# Mutating a nanobody against small ubiquitin-related modifier

The target was small ubiquitin-related modifier (SUMO) from Asteroidea.

Target sequence: MSDQVGQENKPGTNEGENAKGATSTGTDSIKIKVRDEMGTEVLFKVKMSTQMRKIKEKYCEKASKNVSNIRFLFDGETISDDTTPKELQMEAEDIIEVVSSQTGGRHTPRY

Starting nanobody, numbered sequentially rather than by an antibody scheme: EVQLVESGGGVVQPGGSLRLSCVASRIVLGDSMKAWYRQTPGNQRDWLATINRNGKTAYADSVKGRFTVSRDNAKNTVYLQMNSLRPEDTALYYCRDLSTDYWGQGTLVTVSS

Co-folded model of the target and the binder:
Amino acid sequence: MSDQVGQENKPGTNEGENAKGATSTGTDSIKIKVRDEMGTEVLFKVKMSTQMRKIKEKYCEKASKNVSNIRFLFDGETISDDTTPKELQMEAEDIIEVVSSQTGGRHTPRY
Amino acid sequence: EVQLVESGGGVVQPGGSLRLSCVASRIVLGDSMKAWYRQTPGNQRDWLATINRNGKTAYADSVKGRFTVSRDNAKNTVYLQMNSLRPEDTALYYCRDLSTDYWGQGTLVTVSS
Repeated sequence: MSDQVGQENKPGTNEGENAKGATSTGTDSIKIKVRDEMGTEVLFKVKMSTQMRKIKEKYCEKASKNVSNIRFLFDGETISDDTTPKELQMEAEDIIEVVSSQTGGRHTPRY
Repeated sequence: EVQLVESGGGVVQPGGSLRLSCVASRIVLGDSMKAWYRQTPGNQRDWLATINRNGKTAYADSVKGRFTVSRDNAKNTVYLQMNSLRPEDTALYYCRDLSTDYWGQGTLVTVSS
């Protein structure tokens, strides 16, 4: 089965995402997880060239959250909007963690 | 103030080598994920290499085998070793902190015969 429809992730997700590798022609795609502080995971299939901005936006839309109130972490580090899974060296099944901005951690001012 | 400072650029003959340095301030947190980019006139910045906090590296196909990124956490420094340089490697080279999205000022590399 190589159809991108019908491959749904059930645990901790509202609406299934297409988890499909058949679109690797031209640009590789991977299936990654976004996990909140409660352990709820949302599965995303993304191209390696997709900017994190889009992933953050889609997650916030599904989770009904304001992106300014949360931070997205990969390997314990805040990730910026303009990076991509390729630049971050992400692989299938990698996890982006979502934490509230008030939880602390490292933060630098921006201009 | 200045969060990342690149150095080590210069003029080198084809086939030569250079090592670039990127020194991070404590505000940027020297162990965070860093990447090298380059920009030629009239073009976008091209991603070259990334090194994460654990020392894992990745490279663009255009430089794989010739460029090596490394880090020295004691000095809050990330390096780009460039070997077998070619005229098309002539560019302004930038260091970027991927967690804060800060960029350095760039260091110029000129490869000319």

All structures and binding effects described here were computed, not measured.

## The CDR loops and the Gln89 side of the target

The first variant combined D31L in CDR1 with D101T and Y102S in CDR3, and in terms of predicted binding it was inferior to its parent, the starting nanobody. In the parent, binder Asp31 formed a salt bridge with target Arg106, Asp101 rested against target Ser80 near the like-charged Asp82, and Tyr102 had no consistent partner. The variant could not be placed reliably on the target. Removing the salt bridge may have hurt, but no single mutation could be blamed, and none was kept.

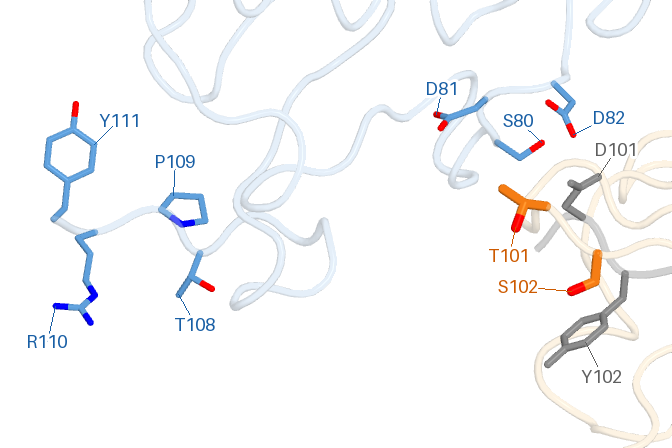
D101T and Y102S near target Ser80, Asp82 and Arg110, with old side chains in gray, new ones in orange and target residues in blue. Only one of the repeated predictions is pictured each time, with dashes for its possible hydrogen bonds; some don't hold up in repeat predictions, and the text doesn't count them.

For the T57Q variant, in CDR2, the computed affinity held about steady. Threonine and glutamine both only grazed target Gln89, so the longer amide side chain apparently found nothing more to engage. Binder Leu98 lost its packing against target Thr83 at no evident cost. The parent stayed as it was.

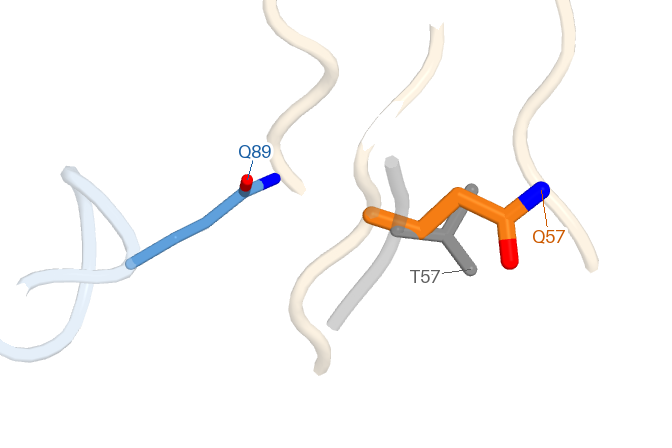
T57Q beside target Gln89.

Bottom line on A58G, one position along: greatly improved binding was predicted. Binder Ala58 had leaned against target Gln89, whereas Gly58 hydrogen-bonded to it through the backbone, and the backbone bond from binder Lys56 to Gln89 disappeared. Removing the methyl group plausibly let this stretch of main chain approach the glutamine more comfortably. This variant became the parent.

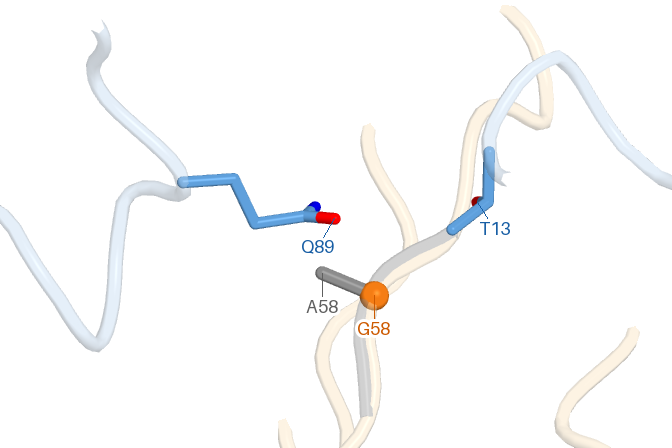
A58G with target Gln89 and Thr13, the old binder overlaid on the new pose.

## Around target Glu77 and Ser80

With R53Y in CDR2, the complex was expected to be less stable. Binder Arg53 had lain against target Glu77 and Arg106, despite sharing a charge with the latter. Tyrosine removed that repulsion, but it hardly reached Glu77 and the binder shifted on the target. A flexible, positive side chain seemed to suit this acidic spot better than a neutral ring, and Arg53 stayed.

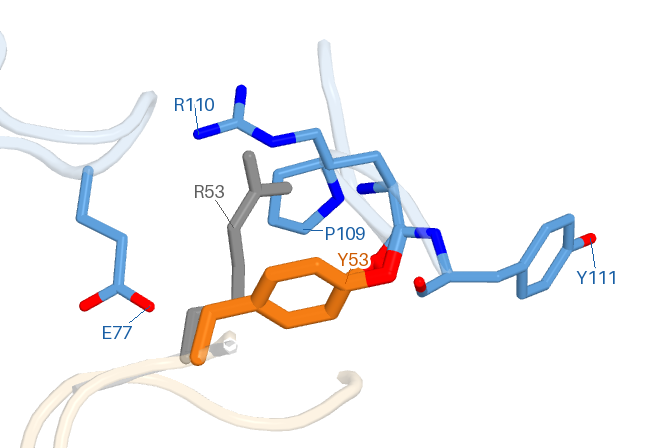
R53Y with target Glu77, Pro109, Arg110 and Tyr111, the old binder overlaid on the new pose.

In terms of modelled binding, D101L in CDR3 made the nanobody far inferior to the parent. Leucine kept the aspartate's contact with target Ser80 and removed a negative charge from beside target Asp82, which gained a salt bridge to binder Arg96. Those changes looked favorable on paper, so the contacts did not explain the result. The mutation was dropped.

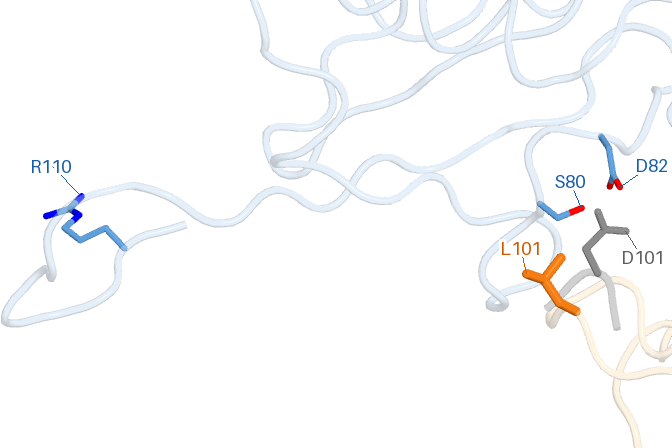
D101L near target Ser80, Asp82 and Arg110.

For the S99P variant, also in CDR3, the predicted affinity improved. Binder Ser99 had only brushed target Glu77 and Thr78, while the proline ring settled against Glu77. A glutamate has methylene groups that a nonpolar ring can cover, and proline also restricts the backbone, so better packing and a stiffer loop may both have contributed. S99P joined A58G in the parent.

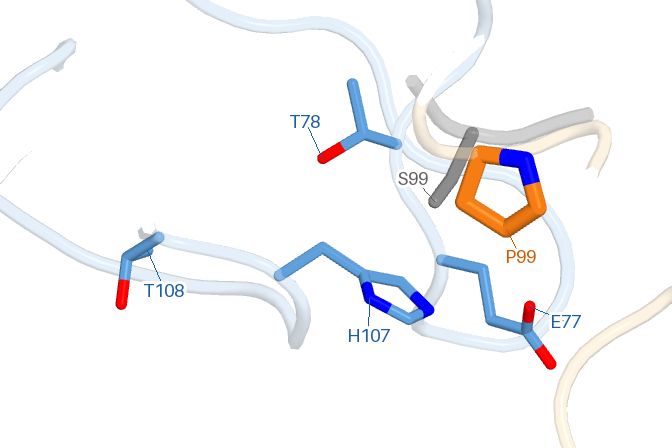
S99P near target Glu77, Thr78, His107 and Thr108.

Bottom line on R53F, G58A and L98V together: much poorer predicted binding. In this parent, binder Arg53 made a salt bridge with target Glu77 and a hydrogen bond to the backbone of target Asp75, neither of which a phenyl ring can supply. Binder Gly58 by now touched target Gln89 only lightly, and Leu98 skimmed several target residues, including Thr83 and Leu88. No dependable pose emerged. Losing the arginine and undoing A58G were both reasonable suspects, and the set was discarded.

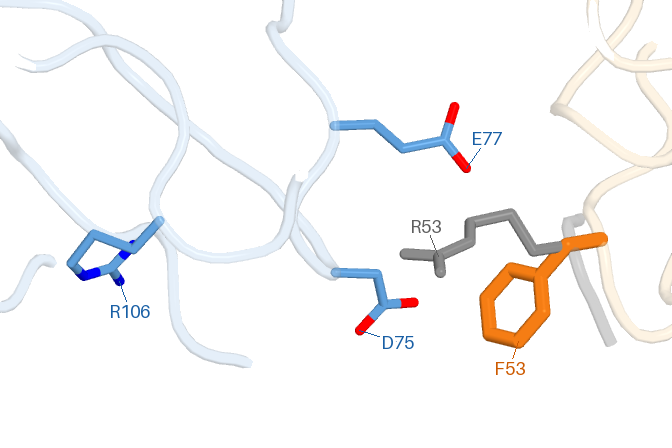
R53F among target Asp75, Glu77 and Arg106.

## CDR1 and the base of CDR3

Once the binder acquired V28I in CDR1, the modelled complex was about as stable as before. Neither valine nor the slightly larger isoleucine made lasting contact with the target. Binder Arg53 lost its packing and salt bridge with target Glu77, which suggested that this particular pairing was not essential. The parent kept Val28.

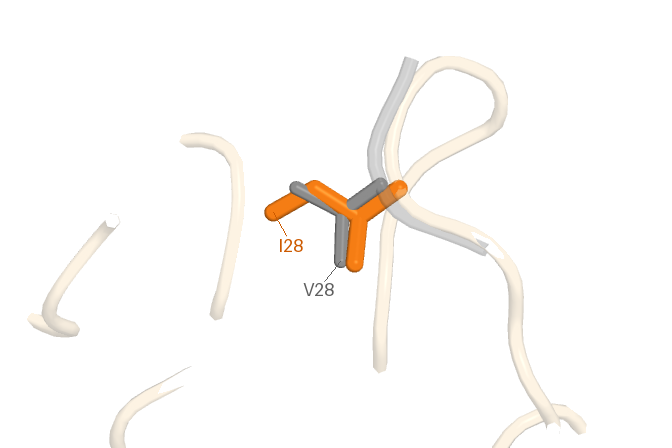
V28I with the old binder overlaid on the new pose and no target residue near enough to draw.

For binding the target, D97G in CDR3 was predicted to be inferior to the parent. Neither residue engaged the target steadily, yet the pose moved. Binder Leu98 gained contact with target Leu88, and Pro99 with target Ile79 and the Ser80 backbone. Meanwhile binder Met33 and Arg53 lost interactions with target Glu77, and Trp47 came away from target Gln89. Asp97 may have helped hold a loop shape that the more flexible glycine could not, and it was retained.

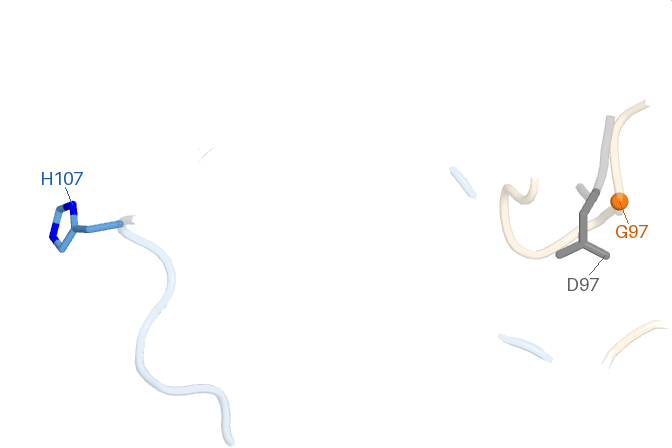
D97G with target His107.

For the R96K variant, next door, the computed affinity declined sharply. Binder Arg96 had formed a salt bridge with target Glu87, whereas lysine made only glancing contact with target Ser80, Asp82 and Thr83. Binder Trp47 and Arg53 also lost packing against target Gln89 and Glu77, respectively. Positive charge alone was evidently not enough, and the site probably needed the reach and broad hydrogen-bonding group of arginine. Arg96 stayed.

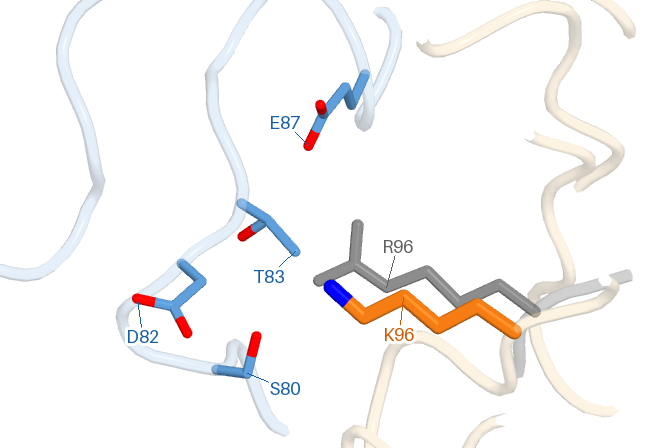
R96K among target Ser80, Asp82, Thr83 and Glu87.

Bottom line on S32G, G58L and L98K, one in each CDR: binding was predicted to be far poorer. All three parent residues made only light contact, Ser32 with target Glu77 and Arg106, Gly58 with target Gln89, and Leu98 around target Thr83 and Leu88. The variant had no trustworthy pose to inspect. Bulk at position 58 would fit the earlier preference for glycine over alanine, but a looser CDR1 or the new charge could also have been responsible. None was carried forward.

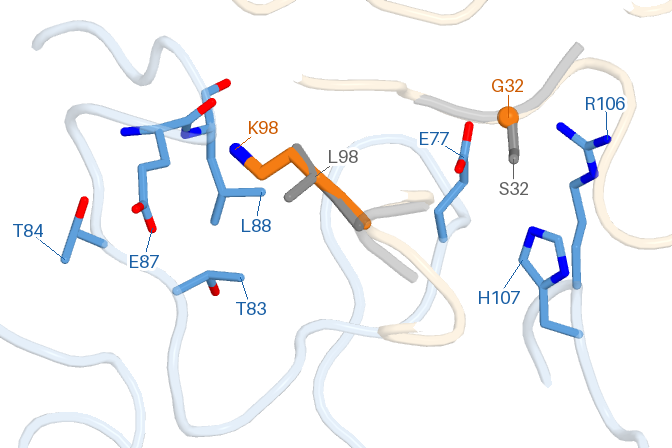
L98K and S32G near target Glu77, Thr83, Glu87, Leu88 and Arg106, the variant overlaid on the parent's pose.

## The target loop from Phe74 to Glu77

With M33P, G58A and P99A combined, the complex was expected to be much less stable. Binder Met33 had nestled against target Phe74 and Leu88 and made a backbone hydrogen bond to target Glu77. Proline lacks an amide hydrogen and could have disturbed that backbone arrangement, while the other two mutations removed the glycine near target Gln89 and the ring against Glu77. The variant's position on the target was uncertain and the effects could not be separated, so the parent stood.

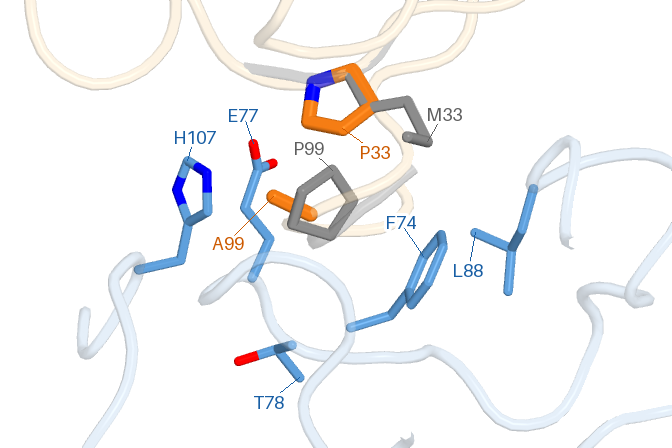
M33P and P99A near target Phe74, Glu77, Thr78 and Leu88, the variant overlaid on the parent's pose.

In terms of predicted binding, R53P left the nanobody inferior to the parent. Proline still sat against target Glu77, but it gave up the arginine's salt bridge there, its hydrogen bond to the target Asp75 backbone and its contact with target Arg106. Together with the tyrosine result, this suggested that touching Glu77 was no substitute for a long, charged hydrogen-bond donor. The mutation was not kept.

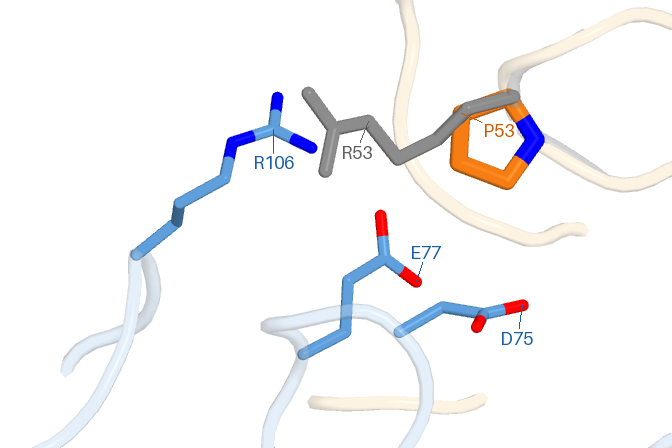
R53P among target Asp75, Glu77 and Arg106.

For the variant carrying L29S and M33T in CDR1 plus N54Y in CDR2, the modelled affinity improved. Binder Ser29 gave up the leucine's contact with target Arg106. Thr33 lost the methionine's hydrophobic contacts with target Phe74 and Leu88, but kept the backbone bond to target Glu77 and added a side-chain hydrogen bond to it. Tyr54 lay against target Asp75, where asparagine had made no steady contact.

Elsewhere, binder Arg53 gained packing against Asp75 and lost its Glu77 salt bridge, and binder Thr50 lost contact with target Gln89. A closer fit to the acidic loop may have outweighed the losses, although no mutation could be credited alone. All three passed into the parent.

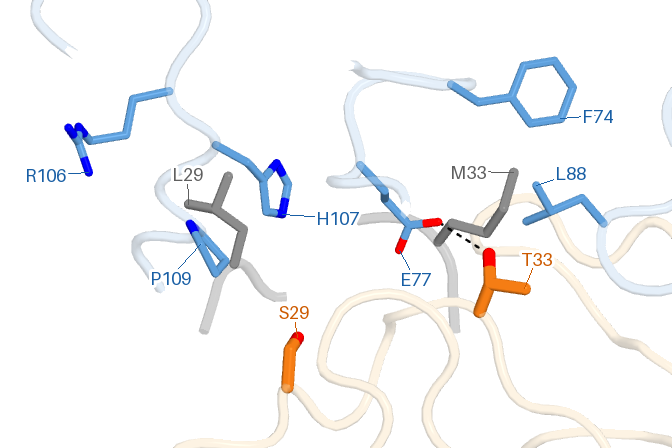
M33T and L29S near target Phe74, Glu77, Leu88 and Arg106.

## Between target Asp75 and Glu91

Bottom line on L98S in CDR3: poorer computed binding. Binder Leu98 had only skirted the target, while serine hydrogen-bonded to target Thr83 and Glu87 and, through its backbone, to Ser80. Binder Ala35 and Thr50 also gained packing against Glu87. However, binder Arg53 lost its hold on target Asp75, and Arg96 lost a hydrogen bond to the target Asp82 backbone. The new bonds presumably did not repay those losses and the cost of stripping water from polar groups. Leu98 stayed.

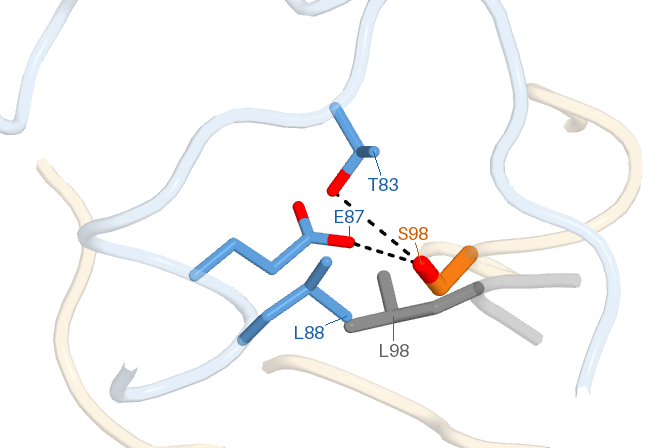
L98S beside target Thr83, Glu87 and Leu88.

When CDR2 acquired N52F, R53M and K56V, the predicted complex was far less stable. In the parent, binder Asn52 just reached target Asp75, Arg53 bonded to that residue's backbone, and Lys56 formed a salt bridge with target Glu91. No convincing pose was found for the variant. Hydrophobic side chains were probably a poor match for this acidic surface, though each mutation's share was unknown. The set was dropped.

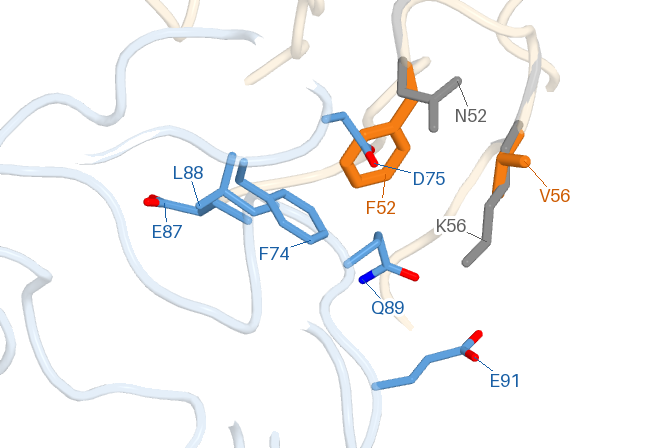
N52F and K56V near target Phe74, Asp75, Gln89 and Glu91, the variant overlaid on the parent's pose.

As a binder of this target, the variant with P99A alone was predicted to be inferior to the parent. Alanine made only faint contact with target Glu77 and Thr78, much as the original serine had. Binder Arg53 traded its packing against target Asp75 for a Glu77 salt bridge, and Leu98 gained contact with target Leu88. Since both small residues fared worse than proline, the ring's packing or rigidity seemed to matter, and Pro99 was kept.

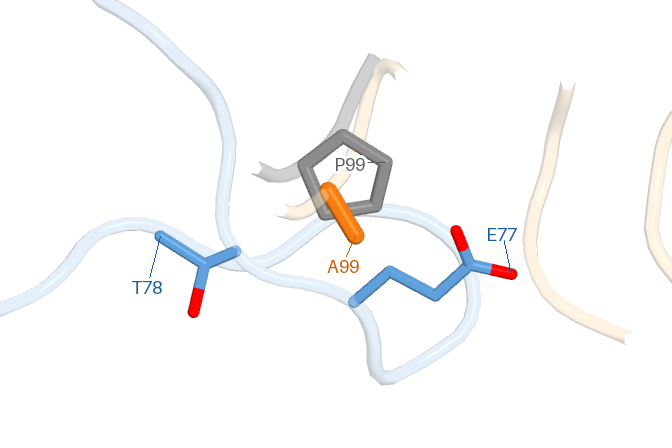
P99A beside target Glu77 and Thr78.

For the T50S variant, in CDR2, the expected affinity declined steeply. Serine preserved the threonine's hydrogen bond to the backbone of target Glu87, but the nanobody changed position. Binder Trp47 lost packing against target Gln89, as did Arg53 and Tyr54 against target Asp75. A new salt bridge from Arg53 to target Glu77 and a bond from Lys56 to the target Gln89 backbone did not compensate. The threonine's methyl group may have helped seat CDR2, and Thr50 stayed.

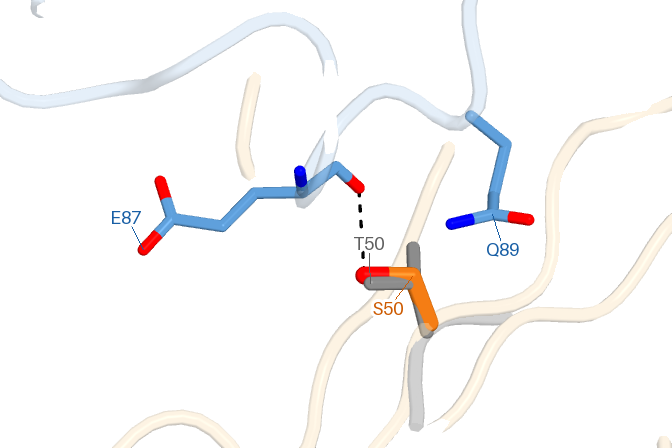
T50S beside target Glu87 and Gln89.

## The whole interface

The best design carried L29S, M33T, N54Y, A58G and S99P. It was predicted to bind far better than the starting nanobody, and its interface was modelled with confidence.

Final sequence: EVQLVESGGGVVQPGGSLRLSCVASRIVSGDSTKAWYRQTPGNQRDWLATINRYGKTGYADSVKGRFTVSRDNAKNTVYLQMNSLRPEDTALYYCRDLPTDYWGQGTLVTVSS

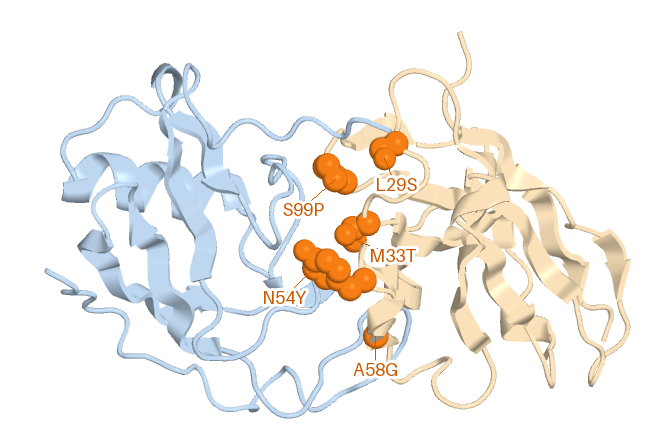
The final complex, with the target in pale blue, the binder in pale orange and side chains that differ from the start as orange spheres.

The predictions favored a binder that met the acidic stretch from target Asp75 to Glu91 with well-placed hydrogen-bond donors and positive charges. Target Glu87 was held by binder Arg96, Thr50 and framework Tyr37, and even the conservative mutations R96K and T50S were very costly. Framework Trp47 covered target Lys86, Glu87 and Gln89, and binder Lys56 paired with target Glu91, although Tyr37, Trp47 and Lys56 were never tested individually.

At target Asp75 and Glu77, the predictions favored arginine at binder position 53 and proline at 99, plus the hydroxyl of Thr33 and the ring of Tyr54, which arrived as a package with Ser29. Near target Gln89 they favored glycine at 58, apparently to leave room.

The changes to avoid were hydrophobic replacements for the charged CDR2 residues, added bulk at 58, glycine at 97, serine at 98 and leucine at 101. The last two showed that extra hydrogen bonds or relief of a charge clash could still accompany weaker predicted binding, so each local gain had to be judged against the whole interface.